Substitutions in an antibody Fv against translation initiation factor IF-3

The starting design is an antibody Fv modelled against a mostly helical surface of translation initiation factor IF-3 from Actinomycetes, possibly a single domain of it.

Target: MEVAPKAKPPVCKIMDYGKYRYEQDQKARAARRNQQQTVVKEQKFRPKIDDHDYETKKGNVVRFLEKGSKVKVTIMFRGREQSRPELGLNMLARLADDVADVGTVQSKPKQDGRNMTMVLGPIRKGKK

Starting design: VH: QVQLQESGAEVMKPGASVKISCKATGYDIELYHMEWMKQRPGGGLEYIGEIFTLAGSIYYNEKFKGKATFTADTSSNTAYMQLSSLTSEDSAVYYCARGRLRSGYWGQGTTLTVSS VL: DIELTQSPATLSVTPGDSVSLSCRASQSVSNKLHWYQQKSHEPPRLLIKYASTLASGIPSRFSGSGSGTDFTLSINSVETEDFGMYFCGQSKSDPATFGGGTKLEIK

Predicted starting complex, target first:
Amino acid sequence: MEVAPKAKPPVCKIMDYGKYRYEQDQKARAARRNQQQTVVKEQKFRPKIDDHDYETKKGNVVRFLEKGSKVKVTIMFRGREQSRPELGLNMLARLADDVADVGTVQSKPKQDGRNMTMVLGPIRKGKK
Amino acid sequence: QVQLQESGAEVMKPGASVKISCKATGYDIELYHMEWMKQRPGGGLEYIGEIFTLAGSIYYNEKFKGKATFTADTSSNTAYMQLSSLTSEDSAVYYCARGRLRSGYWGQGTTLTVSS
Amino acid sequence: DIELTQSPATLSVTPGDSVSLSCRASQSVSNKLHWYQQKSHEPPRLLIKYASTLASGIPSRFSGSGSGTDFTLSINSVETEDFGMYFCGQSKSDPATFGGGTKLEIK
């Protein structure tokens, strides 16, 4: 069911608009009833996680993404691990590939001190 | 939507070098490992190595050290493999692939023929 | 390097038969064993990842089992499109390695 679908002419910004998105924002109204705040779940990993624990945590990530949540994936370094960011980057790449059917990388991995964080967003299954 | 498109077939003379490209569309090559494989006629697959640009890491199978060199250009979303000092043993089909063997995305292959 | 030995080298079957292909590793690869199909003049196509997980878009007649050193790819009721080469590959230890392949051909 579409509401006010005719409200969007080639309104000055329509053609290039597709890059992002405006509506409505604003006005906005909407924004607001707002148990619809984006839900971000967090899943923590160690850089040298064993396979069983990895699969368990990956399962959580998959479930969150399937339910429409974004997932903040945090690699927690200890001690000298902080000087080896590739350990976290490789684990995050493994996870991103493993869950590619249900999620995409929305924020690249970024290290801040003892934590490295990547954000995965859900893939919408609906039609375009 | 994810696609890996390799450069076209090459015919080279012994002693030359060749650079094979692998252009990715549908994802950012910086965020995933890109691996390379060799397949000789009638033979099985050999793993050459991999590059992971975001981590700045490159791994070469010992059999290919000094033969293969990996680079990537993130602005064009393209990975490269250079093969040096070509011999007839280098005649094969070369594949790029994403995801450390567990992904379903492979290039179409680049046939290299090295003939004297 | 971890050696993967596939058997049989060739398997001749009639469409409708069910078959099993073997891949044996020289040392444990845990579950990091993957299966590929390759038809003539095509790149390999991922069938099974992590020993038993069906890759996206692969028919359910394909299945994988095993862990450690002994792995099996099963095809229930072979279809004419299934004939071709099958490879296993491991990603547990560097360098990654592949088996020599099993040719599935029509009897």
């Amino acid at each position: 069911m579409e509401v006010a679908p005719k409200a969007k002419p080639p309104v000055c910004k329509i053609m290039d608009y597709g890059k992002y998105r405006y509506e409505q924002d604003q006005k906005a109204r909407a924004a607001r009833r707002n148990q619809q705040q984006t839900v971000v779940k967090e899943q923590k990993f160690r850089p040298k996680i064993d396979d069983h624990d990895y699969e368990t945590k990956k399962g959580n990530v998959v479930r969150f993404l399937e339910k429409g949540s974004k997932v903040k994936v945090t690699i927690m370094f200890r001690g000298r691990e902080q000087s080896r960011p590739e350990l976290g980057l490789n684990m995050l790449a493994r996870l991103a590939d493993d869950v590619a059917d249900v999620g995409t990388v929305q924020s690249k991995p970024k290290q801040d001190g003892r934590n490295m964080t990547m954000v995965l967003g859900p893939i919408r299954k609906g039609k375009k | 939507q994810v696609q890996l498109q390799e450069s076209g077939a090459e015919v080279m003379k012994p002693g030359a070098s060749v650079k094979i490209s692998c252009k990715a569309t549908g994802y950012d090559i910086e965020l995933y490992h890109m691996e390379w494989m060799k397949q000789r006629p009638g033979g099985g697959l050999e793993y050459i190595g991999e590059i992971f640009t975001l981590a700045g890491s490159i791994y070469y199978n010992e059999k290919f050290k000094g033969k293969a060199t990996f680079t990537a250009d993130t602005s064009s979303n393209t990975a490269y493999m250079q093969l040096s000092s070509l011999t007839s043993e280098d005649s094969a089909v070369y594949y790029c692939a994403r995801g450390r063997l567990r992904s379903g995305y492979w290039g179409q292959g680049t046939t290299l023929t090295v003939s004297s | 390097d971890i050696e993967l030995t596939q058997s049989p080298a060739t398997l001749s079957v009639t469409p409708g038969d069910s078959v099993s292909l073997s891949c044996r590793a020289s040392q444990s690869v845990s579950n990091k064993l993957h299966w590929y199909q390759q038809k003539s003049h095509e790149p390999p196509r991922l069938l099974i990842k992590y020993a038993s997980t069906l890759a996206s878009g692969i028919p359910s007649r394909f299945s994988g089992s095993g862990s450690g050193t002994d792995f099996t790819l099963s095809i229930n009721s072979v279809e004419t499109e299934d004939f071709g080469m099958y490879f296993c590959g491991q990603s547990k230890s560097d360098p990654a390695t592949f088996g020599g392949g099993t040719k599935l051909e029509i009897k």

Numbering runs sequentially along each chain, without an antibody scheme. VH Leu31, Phe52, Leu54 and Ala55 cover a largely nonpolar patch around target Leu89, Ala93, Val105 and Pro109, and VH Tyr32 lies against target Ala96 and Asp97. Salt bridges join VH Asp28 and Glu30 to target Lys108, VH Arg98 and Arg102 to the target's Asp97/Asp98 pair, and VL Lys32 to target Asp51. VL Tyr50 rests on target Asp98.

All structures and outcomes here come from computer predictions, not measurements. Each design is built from and compared with the best so far, called the parent.

1. Q: What do VH p.Glu30Leu and VH p.Ser57Tyr do together? A: The design is expected to be a weaker binder, so the parent stays. Leu30 still touches target Lys108 but cannot form the salt bridge that Glu30 makes, a plausible cost. In CDR-H2, Ser57 only grazes target Asn90, and Tyr57 finds no steady partner.

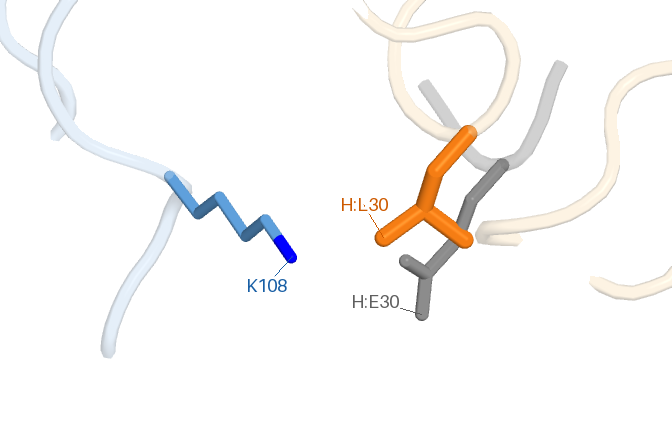
VH p.Glu30Leu beside target Lys108, with the old side chain gray, the new one orange and target residues blue. These views use one predicted model apiece and draw its polar contacts as dashes; the text goes by what most predictions agree on, which may be fewer bonds.

2. Q: How does VH p.Ser57Ala fare with VH p.Ser103Asn? A: The pair is predicted to be harmless but no improvement, and is not kept. Ala57 gives up the faint contact with target Asn90. In CDR-H3, Asn103 hydrogen-bonds to the backbone of target Asp97, which serine only brushes. These effects may be small or may cancel.

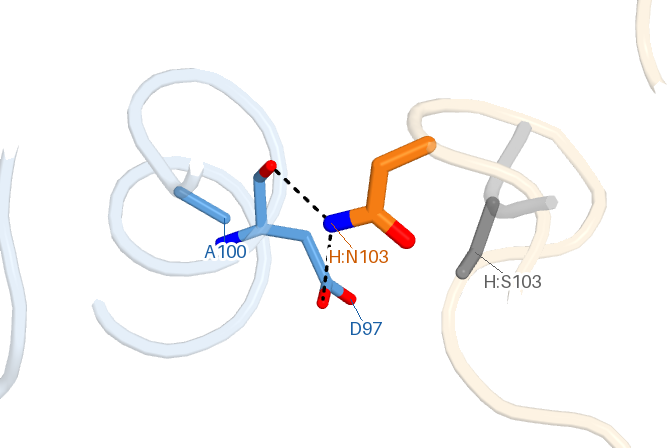
VH p.Ser103Asn with target Asp97 and Ala100.

3. Q: What follows from VH p.Arg98Tyr plus VL p.Ser30Arg? A: This design scores below the parent and is dropped. Tyr98 trades a salt bridge to target Asp97 for contact with target Ala100, while VL Arg30, where serine had no steady partner, pairs with target Asp51. The pose shifts: VH Tyr32 and His33 find new contacts, but VH Phe52 leaves target Leu89 and Asn90. The gains apparently do not cover the losses.

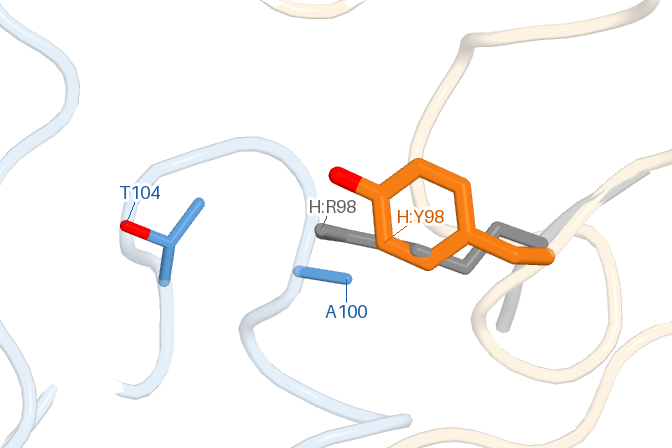
VH p.Arg98Tyr with target Ala100 and Thr104, the old binder laid onto the new pose.

4. Q: What about VH p.Leu31Asp with VH p.Arg102Glu? A: These are predicted to be severely damaging and are discarded. The complex cannot be modelled reliably, so explanations rest on the parent. Aspartate would put charge where Leu31 meets target Val105 and Lys108, and glutamate would probably repel target Asp97 and Asp98, which Arg102 attracts.

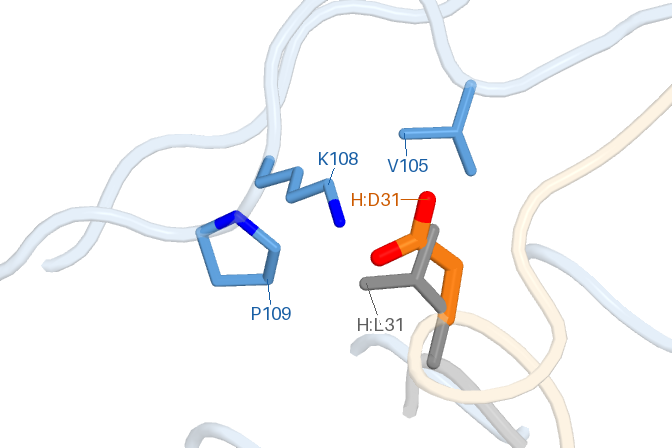
VH p.Leu31Asp with target Val105, Lys108 and Pro109.

5. Q: And VH p.Leu54Asp with VL p.Tyr50Asp? A: A much weaker binder is expected, and the parent stands. No trustworthy placement emerges. Asp54 would bring charge to the nonpolar target Leu89 and Pro109, where leucine sits, and VL Asp50 would replace a ring against target Asp98 with a like charge. Either could be responsible.

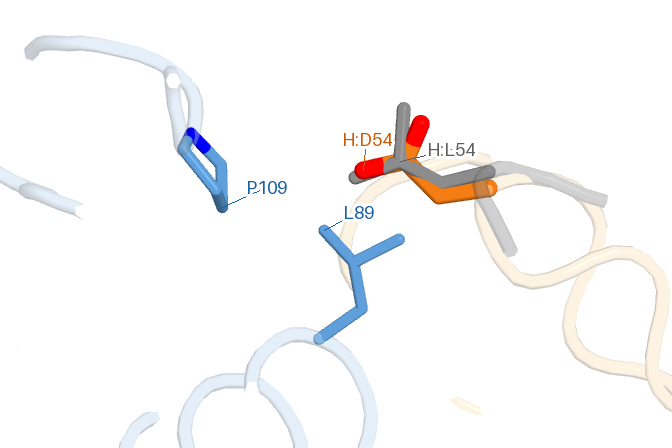
VH p.Leu54Asp with target Leu89 and Pro109.

6. Q: What does VH p.Tyr32Arg do alone? A: It is expected to enhance affinity, and the design becomes the parent. Arginine keeps tyrosine's contact with target Ala96 and turns the contact with target Asp97 into a salt bridge. VL Lys49 also pairs with target Asp101. A long side chain with a positive tip seems to suit this partly nonpolar, partly acidic spot.

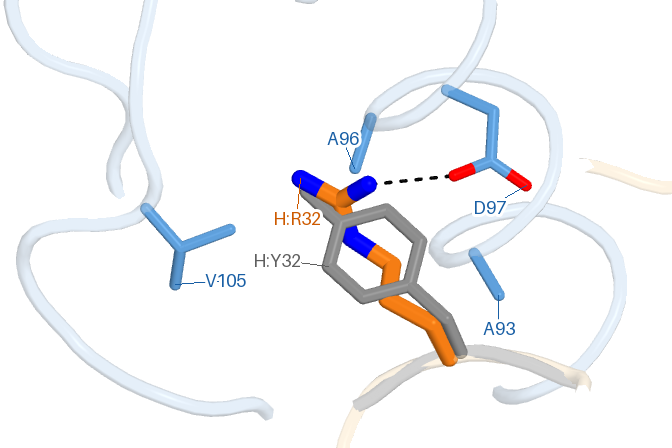
VH p.Tyr32Arg with target Ala93, Ala96, Asp97 and Val105.

7. Q: What does VH p.Arg98Gln do alone? A: It is predicted to be harmful and is not kept. The salt bridge to target Asp97 becomes a neutral hydrogen bond. VH Arg32 packs closer to that aspartate, while VH Ala55 loses contact with target Glu86. This single change suggests that the charge at VH 98 matters.

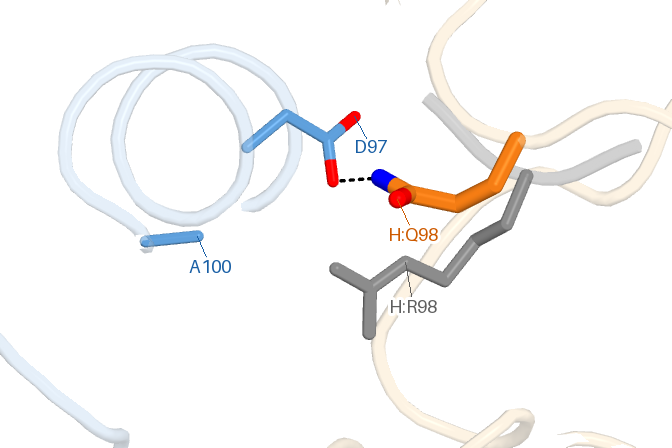
VH p.Arg98Gln with target Asp97 and Ala100.

8. Q: How do VH p.Arg32Phe and VL p.Lys32His fare together? A: The design scores above the parent and replaces it. Phe32 lies against target Ala96 and Asp97 without arginine's salt bridge, and the bridge from VL Lys49 to target Asp101 also goes. VL His32 hydrogen-bonds to target Asp51 in place of lysine's bridge, removing a positive charge near target Arg94. VL Ser30 and Tyr50 gain hydrogen bonds to target Asp51 and Arg94, respectively. Less repulsion may help, though neither substitution is isolated.

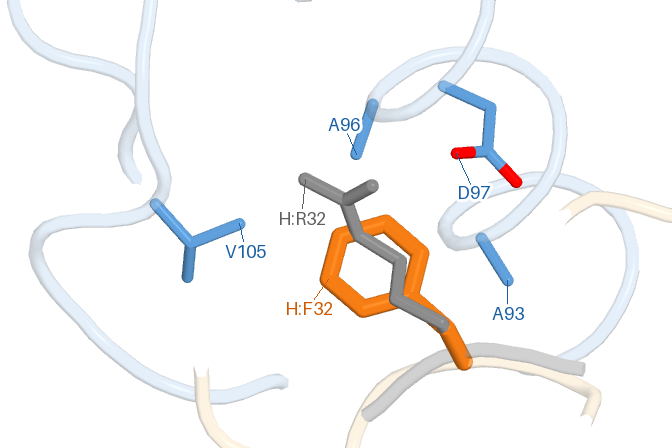
VH p.Arg32Phe with target Ala93, Ala96, Asp97 and Val105.

9. Q: What comes of VH p.Ser103Thr with VL p.Ala96Leu? A: The pair is predicted to be advantageous and is carried forward. Thr103, a methyl group larger, rests against target Asp97 where serine has no steady contact, and VH Arg102 regains its bridge to that residue. VL 96, in CDR-L3, has no steady target contact before or after, so contacts cannot explain any part it plays.

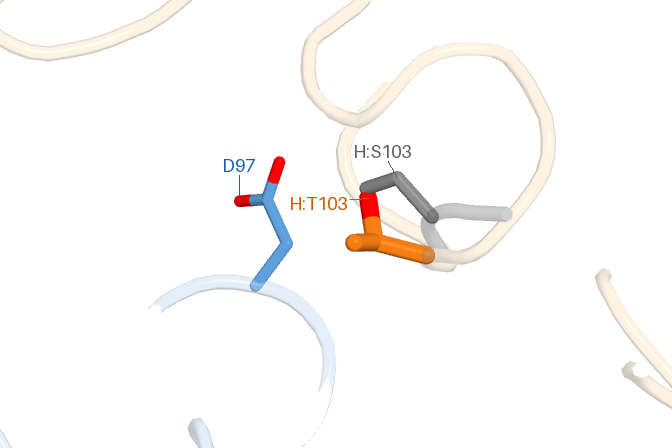
VH p.Ser103Thr with target Asp97.

10. Q: What happens with VH p.Arg102Tyr and VL p.Tyr50Val? A: They are expected to reduce affinity, and both are dropped. Tyr102 keeps contact with target Arg94 but forfeits the bridges to target Asp97 and Asp98. Val50 only skims target Glu55 and Asp98, losing tyrosine's hydrogen bonds to target Arg94 and Asp98. A new bond from VL Lys49 to the target Asp98 backbone seems insufficient compensation.

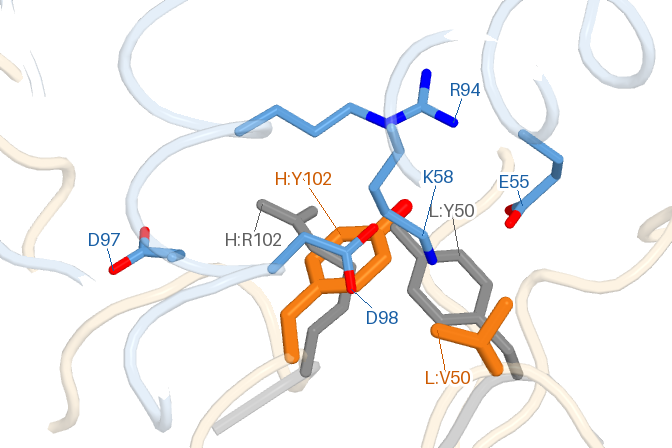
VH p.Arg102Tyr and VL p.Tyr50Val with target Glu55, Lys58, Arg94, Asp97 and Asp98.

11. Q: What about VH p.Asp28Glu plus VL p.His32Tyr? A: The result scores below the parent, which stays. Glu28 bridges to target Lys108, with which Asp28 no longer has steady contact. VL Tyr32 keeps a hydrogen bond to target Asp51, leans on it and also bonds to target Arg94. VL Ser30 loses its bond to target Asp51, but the contacts do not clearly explain the decline.

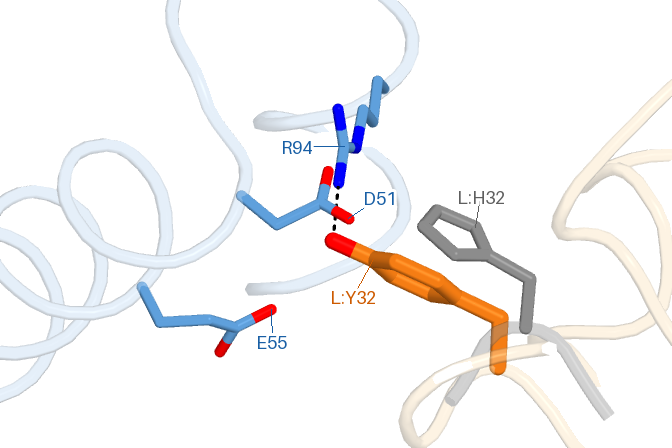
VL p.His32Tyr with target Asp51, Glu55 and Arg94.

12. Q: How does VH p.Leu54Thr fare with VH p.Arg102Gln? A: This is expected to be a far weaker binder and is set aside. The shorter Thr54 touches target Leu89 but no longer Pro109. Neutral Gln102 hardly reaches target Arg94 and Asp98, and arginine's salt bridges vanish. Nonpolar cover and charge pairing probably suffer together.

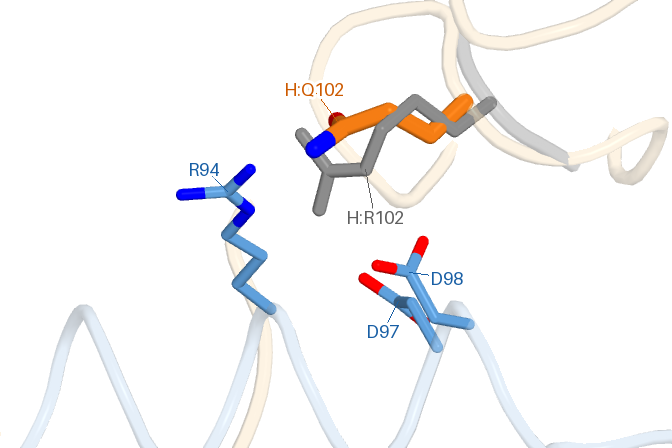
VH p.Arg102Gln with target Arg94, Asp97 and Asp98.

13. Q: What do VH p.Leu31Ala and VH p.Arg102Lys do? A: They are predicted to be damaging, so the parent remains. Ala31 loses leucine's contact with target Val105 and Lys108, only brushing target Ala93 and Pro109. Lys102 bridges to target Asp98 but not Asp97, perhaps because it lacks arginine's broad tip. VH Asp28 and Glu30 settle against target Lys108, but VL hydrogen bonds to target Asp51 and Arg94 disappear.

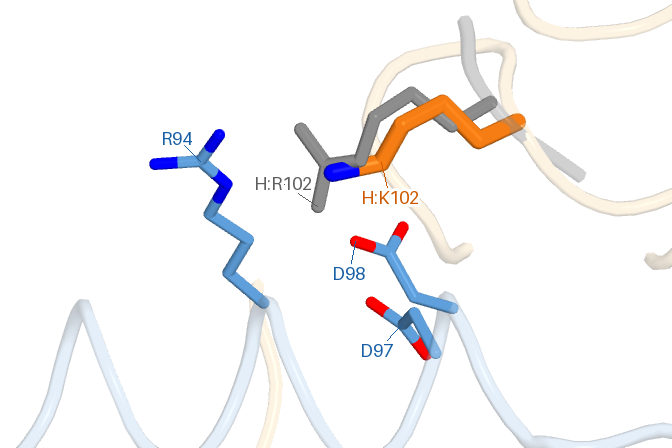
VH p.Arg102Lys with target Arg94, Asp97 and Asp98.

14. Q: What follows from VH p.Phe32Trp with VL p.Ser30Ile? A: Affinity is expected to fall sharply, and neither is kept. Trp32 meets target Ala96 and Asp97 just as phenylalanine does. Ile30 replaces serine's hydrogen bond to target Asp51 with a nonpolar contact. Covering that carboxylate or crowding by tryptophan may be costly, but the contacts do not account for so large a drop.

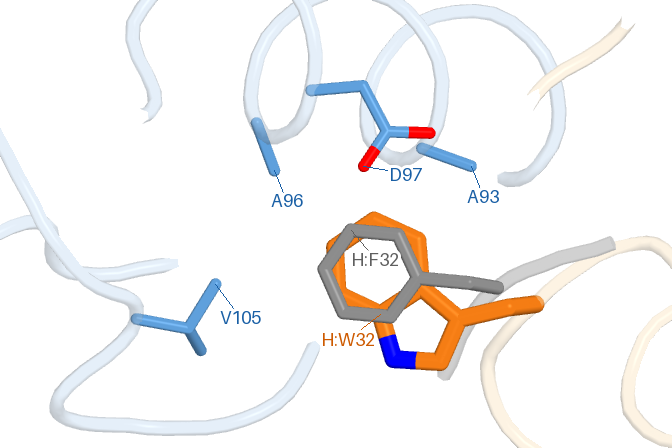
VH p.Phe32Trp with target Ala93, Ala96, Asp97 and Val105.

15. Q: And VH p.His33Gln with VL p.Tyr50Glu? A: This pair is predicted to be harmful and is discarded. Gln33 keeps histidine's hydrogen bond to target Asn90 but not its packing. Glu50 loses tyrosine's bonds to target Arg94 and Asp98 and sits near target Glu55, where repulsion is likely.

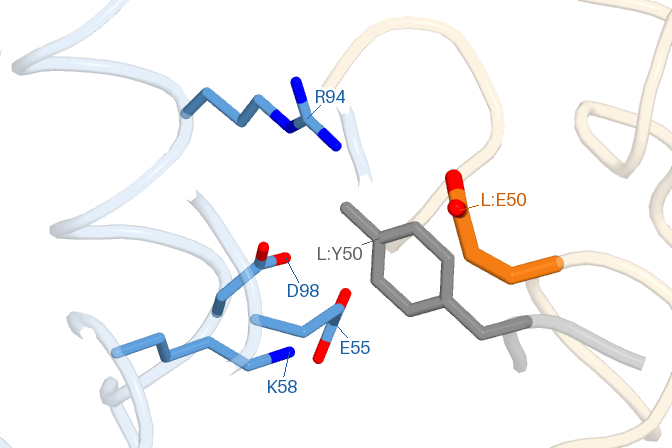
VL p.Tyr50Glu with target Glu55, Lys58, Arg94 and Asp98.

16. Q: What comes of VH p.Leu54Val with VL p.Tyr50Arg? A: The design scores below the parent and is dropped. Val54 reaches target Leu89 but not Pro109, and VH Ala55 moves from target Leu89 to Glu86. Arg50 exchanges tyrosine's contacts for a bridge to target Asp98, yet approaches the positive target Lys58. With both charges nearby, a neutral side chain may suit VL 50 best.

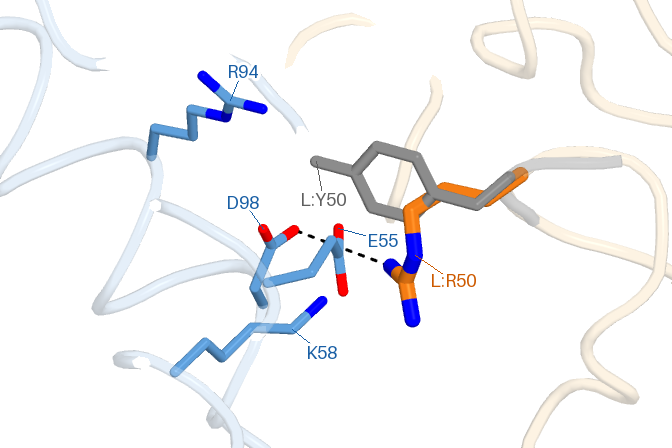
VL p.Tyr50Arg with target Glu55, Lys58, Arg94 and Asp98.

17. Q: How do VH p.Phe32Tyr and VH p.Arg98Val fare? A: They are expected to reduce affinity greatly, and the parent is retained. Tyr32 preserves the ring's contacts with target Ala96 and Asp97, whereas Val98 loses the bridge to target Asp97 and has no steady partner. That loss is the likelier cause, in line with design 7.

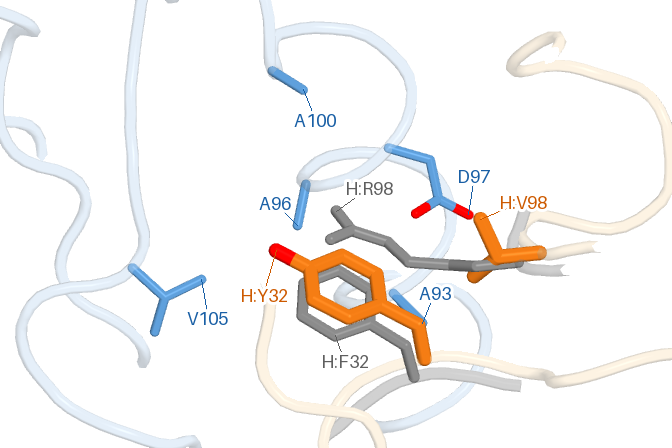
VH p.Phe32Tyr and VH p.Arg98Val with target Ala93, Ala96, Asp97, Ala100 and Val105.

Design 9 is the best overall and is expected to be a much stronger binder than the starting design, with a confidently predicted interface. It carries VH p.Tyr32Phe, VH p.Ser103Thr, VL p.Lys32His and VL p.Ala96Leu.

Final design: VH: QVQLQESGAEVMKPGASVKISCKATGYDIELFHMEWMKQRPGGGLEYIGEIFTLAGSIYYNEKFKGKATFTADTSSNTAYMQLSSLTSEDSAVYYCARGRLRTGYWGQGTTLTVSS VL: DIELTQSPATLSVTPGDSVSLSCRASQSVSNHLHWYQQKSHEPPRLLIKYASTLASGIPSRFSGSGSGTDFTLSINSVETEDFGMYFCGQSKSDPLTFGGGTKLEIK

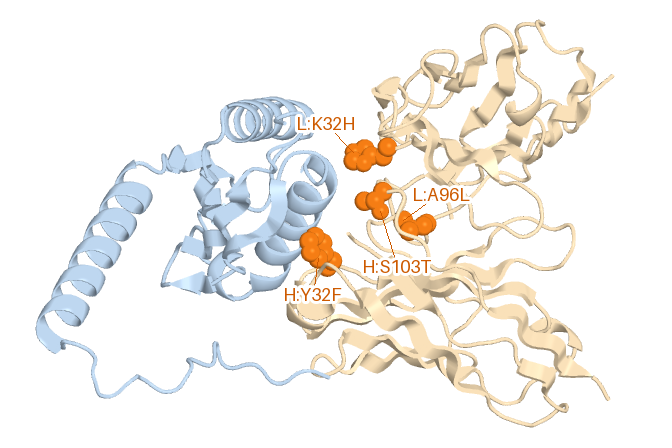
The whole final complex, with the target pale blue, the binder pale orange and side chains that differ from the start as orange spheres.

What does this target want from a binder? The predictions favor arginines at VH 98 and 102 facing target Asp97 and Asp98, with threonine at VH 103 and phenylalanine at VH 32 alongside. They favor leucines at VH 31 and 54, with VH Phe52, over the nonpolar patch, plus VH Glu30 by target Lys108 and VH His33 by target Asn90. In VL, modest hydrogen-bonding side chains, Ser30 and His32, suit target Asp51, and Tyr50 suits the mixed charges around target Arg94 and Asp98.

The predictions disfavor removing either CDR-H3 arginine, shortening the two leucines or making them acidic, and placing a charge at VL 50. Most of these preferences are inferred from paired substitutions, and only VH p.Tyr32Arg and VH p.Arg98Gln are tested alone.